Q: The target is gamma-glutamylcyclotransferase from Pinibacter: MSTCLFVYGTLRKPFPAHSMIEEYFSFVCNAQIRGVLYDEGNFPAAVPTDAQLFIQGELYKLKNDDLFVDAFAKLDKYEETQSELFVRETTTVFADNNSIKAWIYWYGKSVENLDVIESGDVVEYYNNQKNKVK

The starting binder is a nanobody, numbered sequentially along its chain: QVQLVESGGGLVQPGGSLRLSCAASGFTISDNGMSWVRQAPGEGFEWVSSIFKGGTKYDGDSAKGRFTTSRDDAKNTLYLQMSNLQPEDTGVYYCATLLETETGTFKISWGQGTQVTVSS

Structure prediction before any mutation:
């Protein structure tokens, strides 16, 4: 069971929700995953892909393995996994020339009518948005 | 009721300094991540800096070396000390935080903003 988490969206710095990450996890490095990032309107939505398309993010590790249950209970609530708005799974995370398995929250709903965030980088994208993050 | 009230904005010449305040009520700022976000005229929002629950800070590229974020837990107030201000720093400055609603969902609360104008 992995003790690492990859965050790409509103759980990243600089967003206020990052405090939930800081409370339970220590920063490891900047990293990427294979996926496509969409603009849901209220939040970013990532889905996996087999294509050579990448999402930029941050890799974290639990400060203590005993925190696993508490940390993921809080994050699962934030990501609304009960309704399958997001689904928590492991994925391969790429950092420098290495890879590691880490937890991620994939968007669990259709992306059919959503705009692609072509850069794969939420922080870059929202620094250019005219609407406030919700 | 939750409230965020920014103050301390104004007109300043290039190279000048300002200290922004964000007075919070209805929640405890030391229990939450707090951010400064700005919007220049006709532009999108830029996340300037943050201070997180554990005290770790984030400074965006525009803030590094010039702006300092701090909080006073006793006054429940967030601060942004800005120095060496340039015309590009002109905009409305907001404080923002994430709060849990009564139904268990999460929503970002924003203040009304304070205007900073840097004019040569």
């Amino acid at each position: 069971m992995s003790t690492c988490l990859f965050v790409y969206g509103t759980l990243r710095k600089p967003f206020p929700a990052h405090s939930m990450i800081e409370e339970y996890f220590s920063f490891v490095c900047n990293a990427q995953i294979r996926g496509v990032l969409y603009d849901e309107g209220n939040f970013p939505a990532a889905v996996p892909t087999d294509a050579q398309l990448f999402i930029q993010g941050e890799l974290y590790k639990l400060k203590n393995d005993d925190l696993f249950v508490d940390a993921f209970a809080k994050l699962d609530k934030y990501e609304e996994t009960q309704s399958e708005l997001f689904v928590r799974e492991t994925t391969t995370v790429f950092a420098d020339n290495n890879s590691i398995k880490a937890w991620i929250y994939w968007y669990g709903k259709s992306v059919e009518n959503l705009d692609v965030i072509e850069s794969g980088d939420v922080v870059e994208y929202y620094n250019n948005q005219k609407n406030k993050v919700k | 009721q939750v409230q965020l009230v920014e103050s301390g904005g104004g007109l300043v010449q290039p190279g000048g300094s300002l200290r922004l305040s964000c007075a919070a009520s209805g929640f405890t700022i030391s229990d939450n991540g707090m951010s400064w976000v700005r919007q220049a005229p006709g532009e999108g929002f830029e996340w300037v800096s943050s201070i997180f629950k554990g005290g770790t800070k984030y400074d965006g590229d525009s803030a590094k070396g010039r702006f300092t974020t701090s909080r006073d837990d006793a006054k429940n107030t967030l601060y942004l000390q800005m120095s060496n201000l340039q015309p590009e720093d002109t905009g409305v400055y907001y404080c923002a935080t994430l709060l849990e609603t009564e139904t268990g969902t999460f929503k970002i609360s924003w203040g009304q903003g304070t205007q900073v104008t840097v004019s040569s």

A: Every structure and effect on binding here is computed, not measured.

Q: Is the I108M variant a predicted improvement over the starting design?

A: Yes, and it becomes the baseline. Ile108, in the binder's CDR3, rests against the target's Val133 and Lys134. Methionine keeps both contacts and also reaches target Pro16, so its longer, flexible side chain may fill this space better.

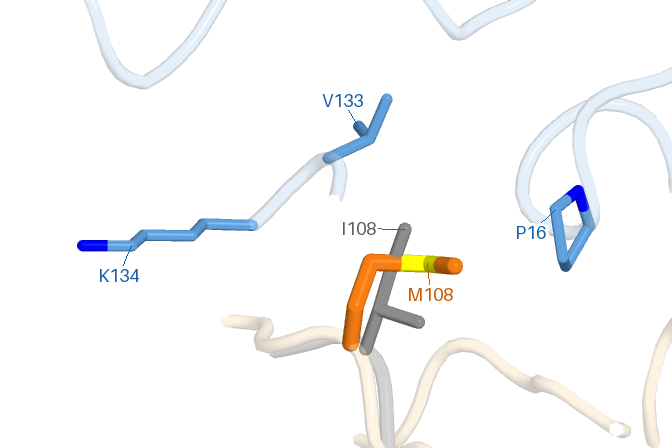
I108M beside target Pro16, Val133 and Lys134, with the old side chain gray, the new one orange and target residues blue. Only one of the repeated predictions is pictured each time, with dashes for its possible hydrogen bonds; the text goes by what most predictions agree on, which may be fewer bonds.

Q: Is the F52S variant expected to bind more strongly than the baseline?

A: No, far more weakly. The binder's Phe52, in CDR2, lies against target Lys13, Pro14, His18 and Ser19, where a loop meets a helix. With serine, no reliable complex emerges, probably because so small a side chain cannot cover that surface.

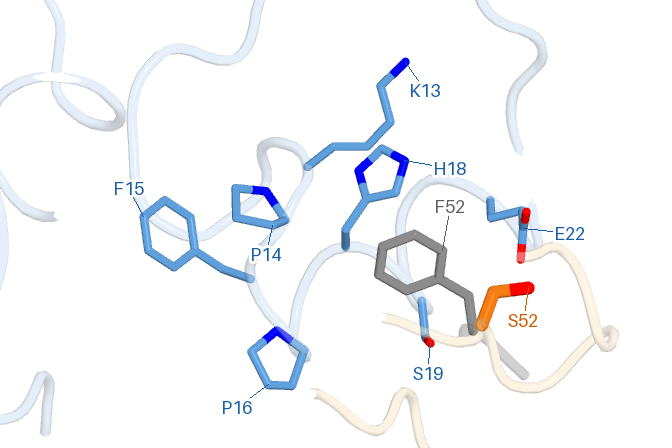
F52S laid onto the earlier pose, with target Lys13, Pro14, His18 and Ser19.

Q: True or false: G33S with F52Y weakens predicted binding.

A: True, by a lot. In CDR1, Ser33 trades glycine's backbone hydrogen bond to target Ser19 for a bond to the backbone of target Pro16. Tyr52 bonds to the target backbone at Pro14 and Phe15, but the binder's Ser35, Trp47 and Lys53 all lose hydrogen bonds. The interface seems to shift, and neither mutation can be blamed alone.

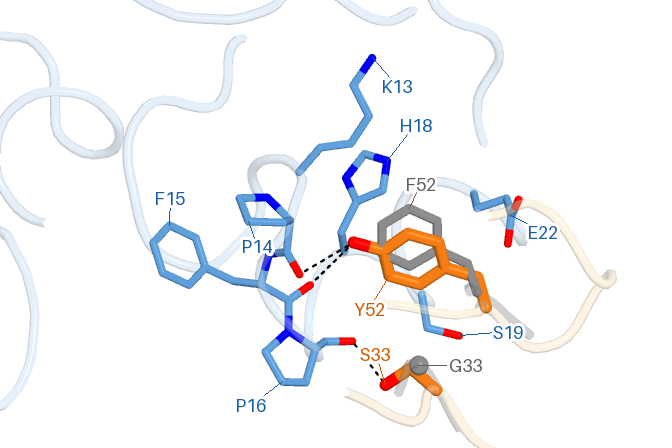
G33S and F52Y near target Pro14, Phe15, Pro16 and Ser19.

Q: How does T56V affect predicted affinity?

A: There is no discernible effect, so the baseline stays. Thr56, in CDR2, hydrogen-bonds to target Glu22. Valine has a similar shape without the hydroxyl and simply leans on Glu22, while the binder's Lys53 gains packing against target Glu23. The hydroxyl appears dispensable.

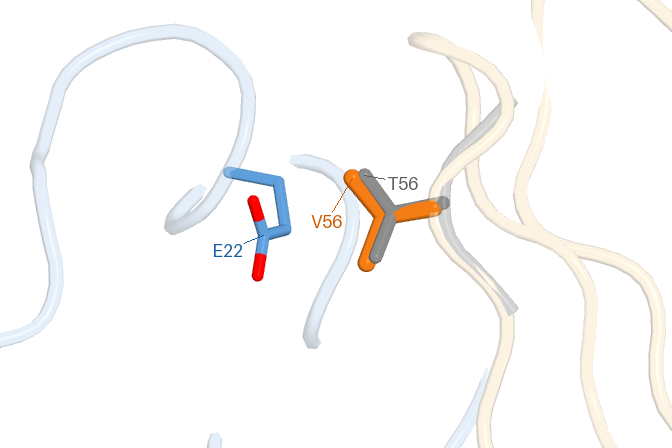
T56V beside target Glu22.

Q: Does L98R improve on the baseline in the predictions?

A: Yes, greatly, and it joins I108M in the baseline. Leu98, in CDR3, sits against target Ala17 and Tyr78. Arginine keeps that packing and adds hydrogen bonds to Tyr78 and the backbone of target Lys134. The site seems to suit a long stem with a polar tip. Elsewhere, binder Gly42 gains a bond to target Lys130, and binder Phe106 loses touch with target Lys77.

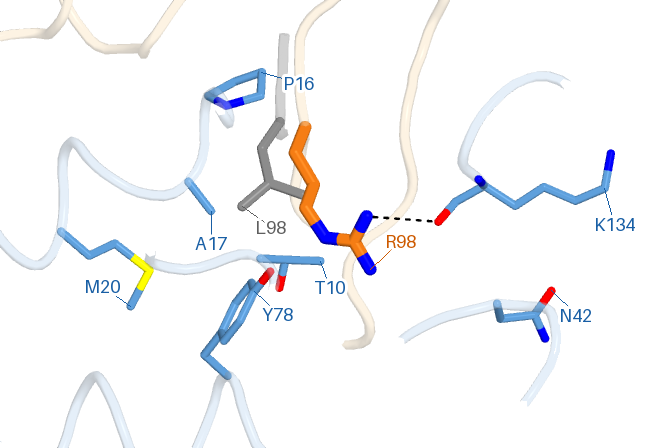
L98R among target Ala17, Tyr78 and Lys134.

Q: Is the G33L variant predicted to be a stronger binder than the baseline?

A: No, a much weaker one. The binder's Gly33 bonds through its backbone to target Ser19, and with leucine the complex cannot be placed with confidence. So close an approach may leave little room for a side chain, which would also fit the G33S result.

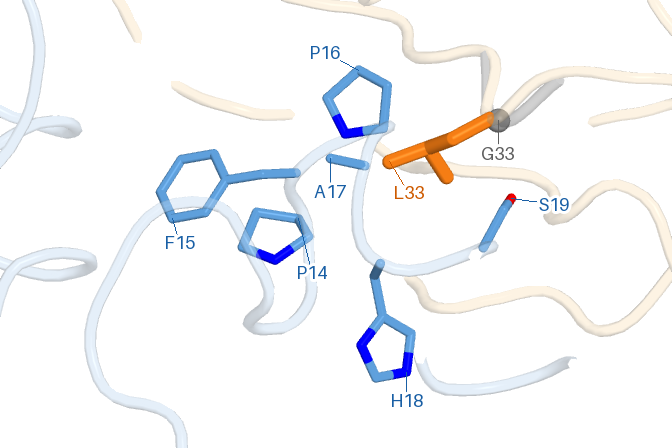
G33L laid onto the earlier pose, near target Pro16 and Ser19.

Q: True or false: S35T with G55Y makes a weaker modelled binder.

A: True, far weaker, with no dependable binding arrangement. Ser35, in CDR1, hydrogen-bonds to the backbone of target Pro14, while Gly55, in CDR2, has no consistent target contact. Threonine's extra methyl might crowd that bond, or tyrosine might distort the CDR2 loop.

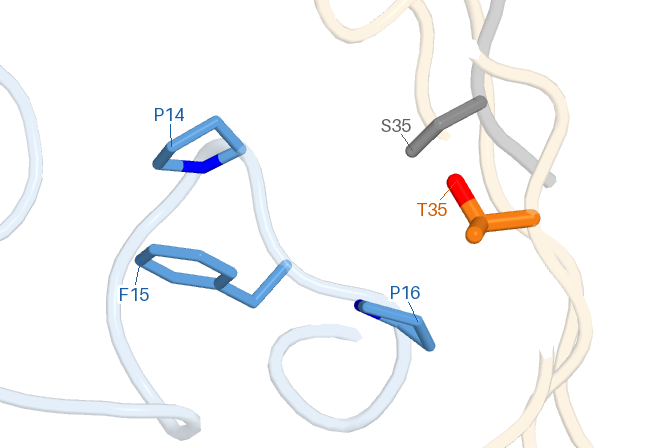
S35T near target Pro14, Phe15 and Pro16.

Q: What do N32S and S50Y together do to computed affinity?

A: It falls sharply, and no convincing complex forms. Asn32, in CDR1, only grazes target Ser19, but Ser50, in CDR2, makes another hydrogen bond to the backbone of target Pro14. A bulky ring replacing that serine is the likelier culprit, though the pairing leaves this unproven.

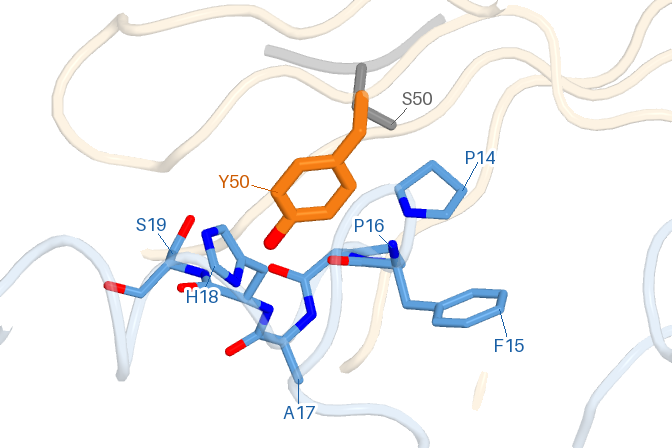
S50Y laid onto the earlier pose, near target Pro14, Phe15 and Pro16.

Q: Is F52K a predicted improvement over the baseline?

A: No, it is a large step backward. The binder's Phe52 again gives up its place against target Lys13, Pro14, His18 and Ser19, and the prediction finds no settled fit. Lysine is long but lacks a flat face, and its charge may be unwelcome near Lys13. Together with F52S, this suggests a need for a ring.

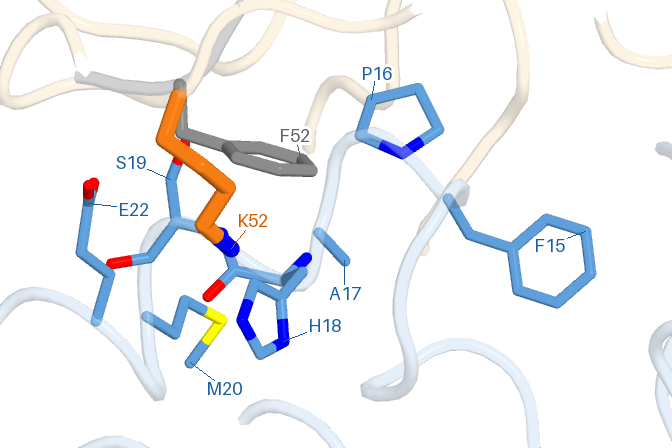
F52K laid onto the earlier pose, near target His18, Ser19 and Glu22.

Q: Should the T56I variant bind more strongly than the baseline?

A: No, it is predicted to be weaker. The binder's Thr56 both touches and hydrogen-bonds to target Glu22, and isoleucine keeps only the touch. Valine drops the same bond at no apparent cost, so the trouble may be extra nonpolar bulk beside the charged glutamate.

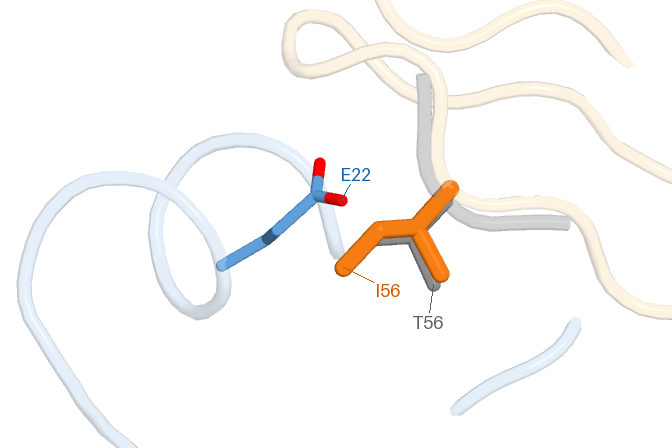
T56I beside target Glu22.

Q: True or false: T97M with M108V is expected to weaken binding.

A: True, severely, and the binder finds no clear position on the target. In CDR3, Thr97 just brushes target Pro16, while Met108 contacts target Pro16, Val133 and Lys134. Met97 might crowd the interface, and valine has less reach, but their effects cannot be separated.

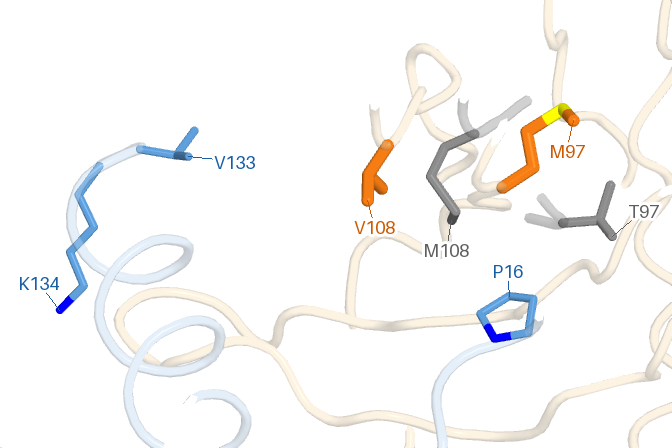
T97M and M108V near target Pro16, Val133 and Lys134.

Q: How does modelled affinity respond to T56S with M108S?

A: It barely shifts, and the baseline is kept. The binder's Ser56 retains the hydrogen bond to target Glu22. Ser108 loses methionine's contacts with target Pro16 and Val133, but still touches Lys134 and adds a backbone-to-backbone bond with it. Binder Trp47 also lets go of Pro16. The new bond may offset the lost packing, so a large side chain at 108 does not look essential.

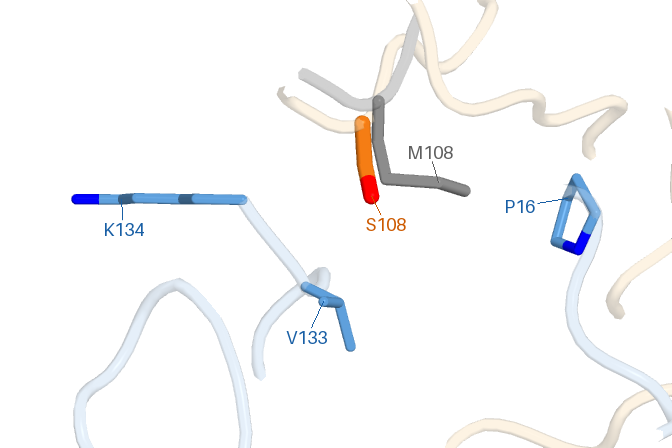
M108S near target Pro16, Val133 and Lys134.

Q: Does R98Y with F106E improve predicted binding?

A: No, it is a major setback. In CDR3, Tyr98 lies against target Pro16, Ala17 and Tyr78 but lacks arginine's hydrogen bonds to Tyr78 and Lys134. Glu106 still touches Tyr78, with a charge replacing phenylalanine's ring, and binder Phe52 loses contact with target Ser19. The missing bonds plausibly matter, although Glu106 may share the blame.

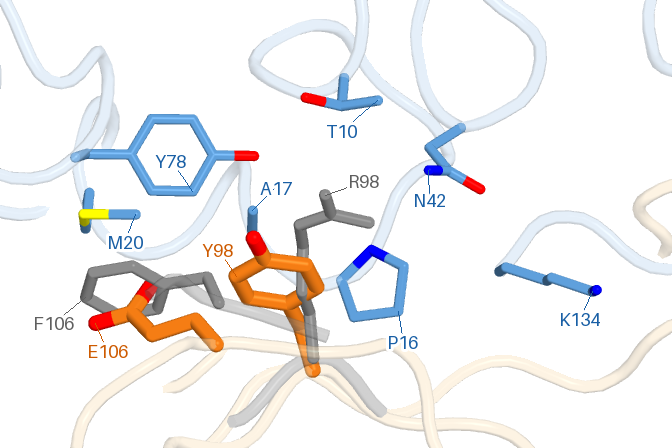
R98Y and F106E near target Pro16, Ala17, Tyr78 and Lys134.

Q: Is the variant with N32D and E100P a stronger predicted binder than the baseline?

A: No, it is far weaker. The binder's Asp32 meets the target only faintly, as asparagine does. In CDR3, Pro100 gives up glutamate's salt bridge to target Lys77 and makes no lasting contact. Binder Arg98 also loses its bond to target Tyr78, and new bonds from binder Gly33 and Lys53 evidently do not compensate. Proline may reshape the loop, but its effect is not isolated.

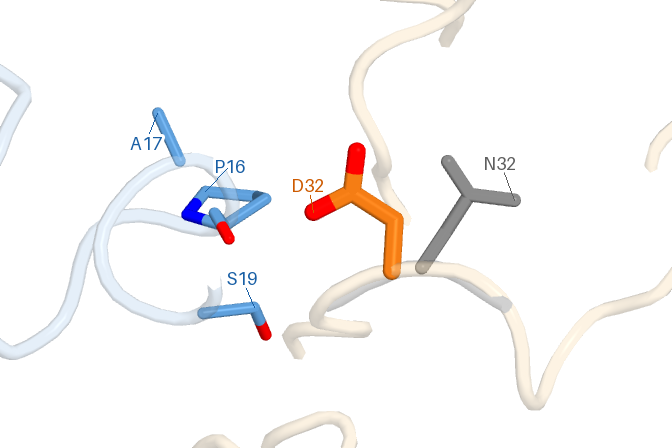
N32D near target Pro16, Ala17 and Ser19.

Q: True or false: Y58G with A96S weakens binding in the model.

A: True, greatly, leaving no trustworthy complex. Tyr58, in CDR2, covers target Lys13 and Pro14, whereas Ala96, at the base of CDR3, hardly reaches target Pro16. Removing the ring is the more obvious loss, though Ser96 could contribute.

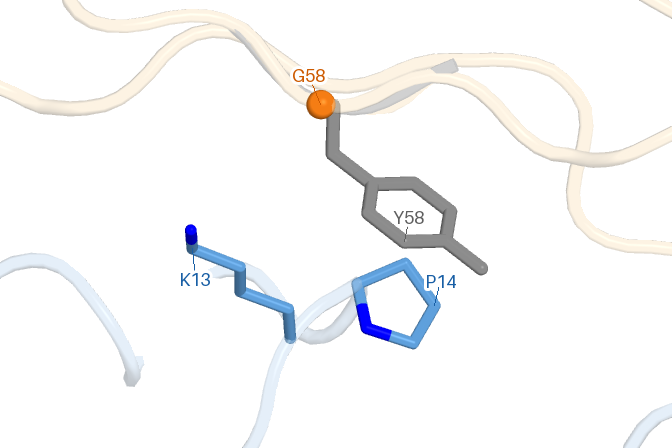
Y58G laid onto the earlier pose, beside target Lys13 and Pro14.

Q: What is the predicted effect of F52Y with Y58W on affinity?

A: Affinity increases, and both enter the baseline. The binder's Tyr52 keeps a ring against target His18 and Ser19, now touches Pro16, and hydrogen-bonds to the target backbone at Pro14 and Phe15. Trp58 covers target Lys13 and Pro14 with a broader ring. Binder Thr105 gains a bond to target Glu80, while binder Gly33 loses its bond to Ser19. Either mutation could drive the gain. The earlier drop with F52Y may therefore reflect G33S, although the baseline also differs.

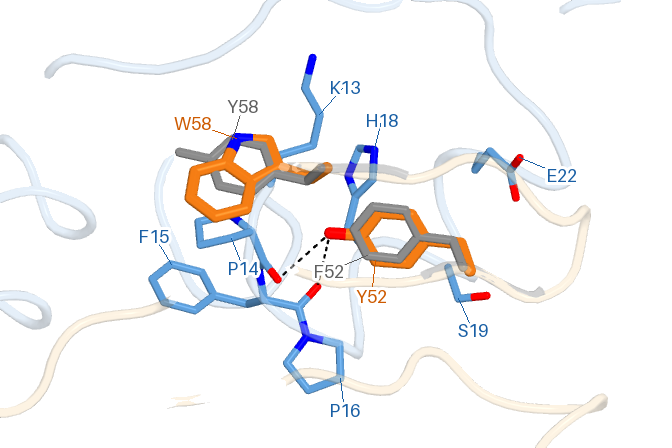
F52Y and Y58W around target Lys13, Pro14, Phe15, Pro16, His18 and Ser19.

Q: Which design comes out best overall?

A: The one carrying F52Y, Y58W, L98R and I108M, predicted to bind far better than the start: QVQLVESGGGLVQPGGSLRLSCAASGFTISDNGMSWVRQAPGEGFEWVSSIYKGGTKWDGDSAKGRFTTSRDDAKNTLYLQMSNLQPEDTGVYYCATRLETETGTFKMSWGQGTQVTVSS

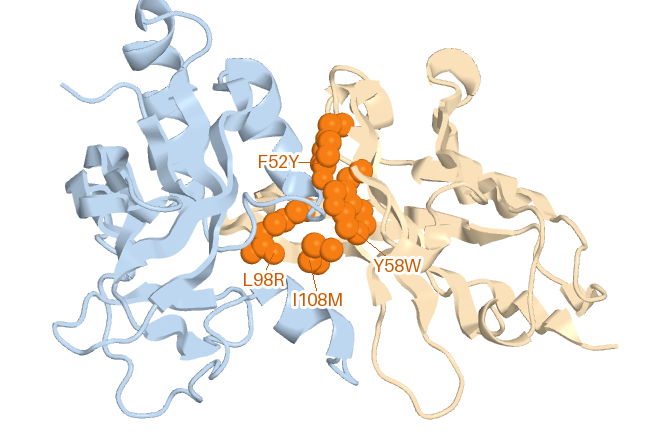
The whole final complex, with the target pale blue, the binder pale orange and the changed side chains as orange spheres.

Q: What does this target want from a binder?

A: Around target Lys13 to Ser19, the predictions favor aromatic rings at binder positions 52 and 58, best as tyrosine and tryptophan together. Small residues accompany them: Gly33, plus Ser35 and Ser50, which bond to the target backbone. Position 56 suits a compact side chain beside target Glu22, and binder Lys53 pairs with target Glu23.

In CDR3, they favor arginine at 98, combining packing with hydrogen bonds near target Tyr78. The best design also keeps Phe106 against Tyr78 and the salt bridge from Glu100 to target Lys77. Methionine beats isoleucine at 108, though serine is tolerated alongside T56S. The binder's framework residues Phe45, Trp47, Tyr94 and Trp110, none of them varied, hold the target's tail from Asn127 to Val133.

The predictions argue against removing the ring at 52, adding bulk at 33, or placing isoleucine at 56. On the weaker evidence of paired mutations, they also discourage enlarging 35, 50, 55 or 97, stripping the ring from 58 or 106, and putting proline at 100.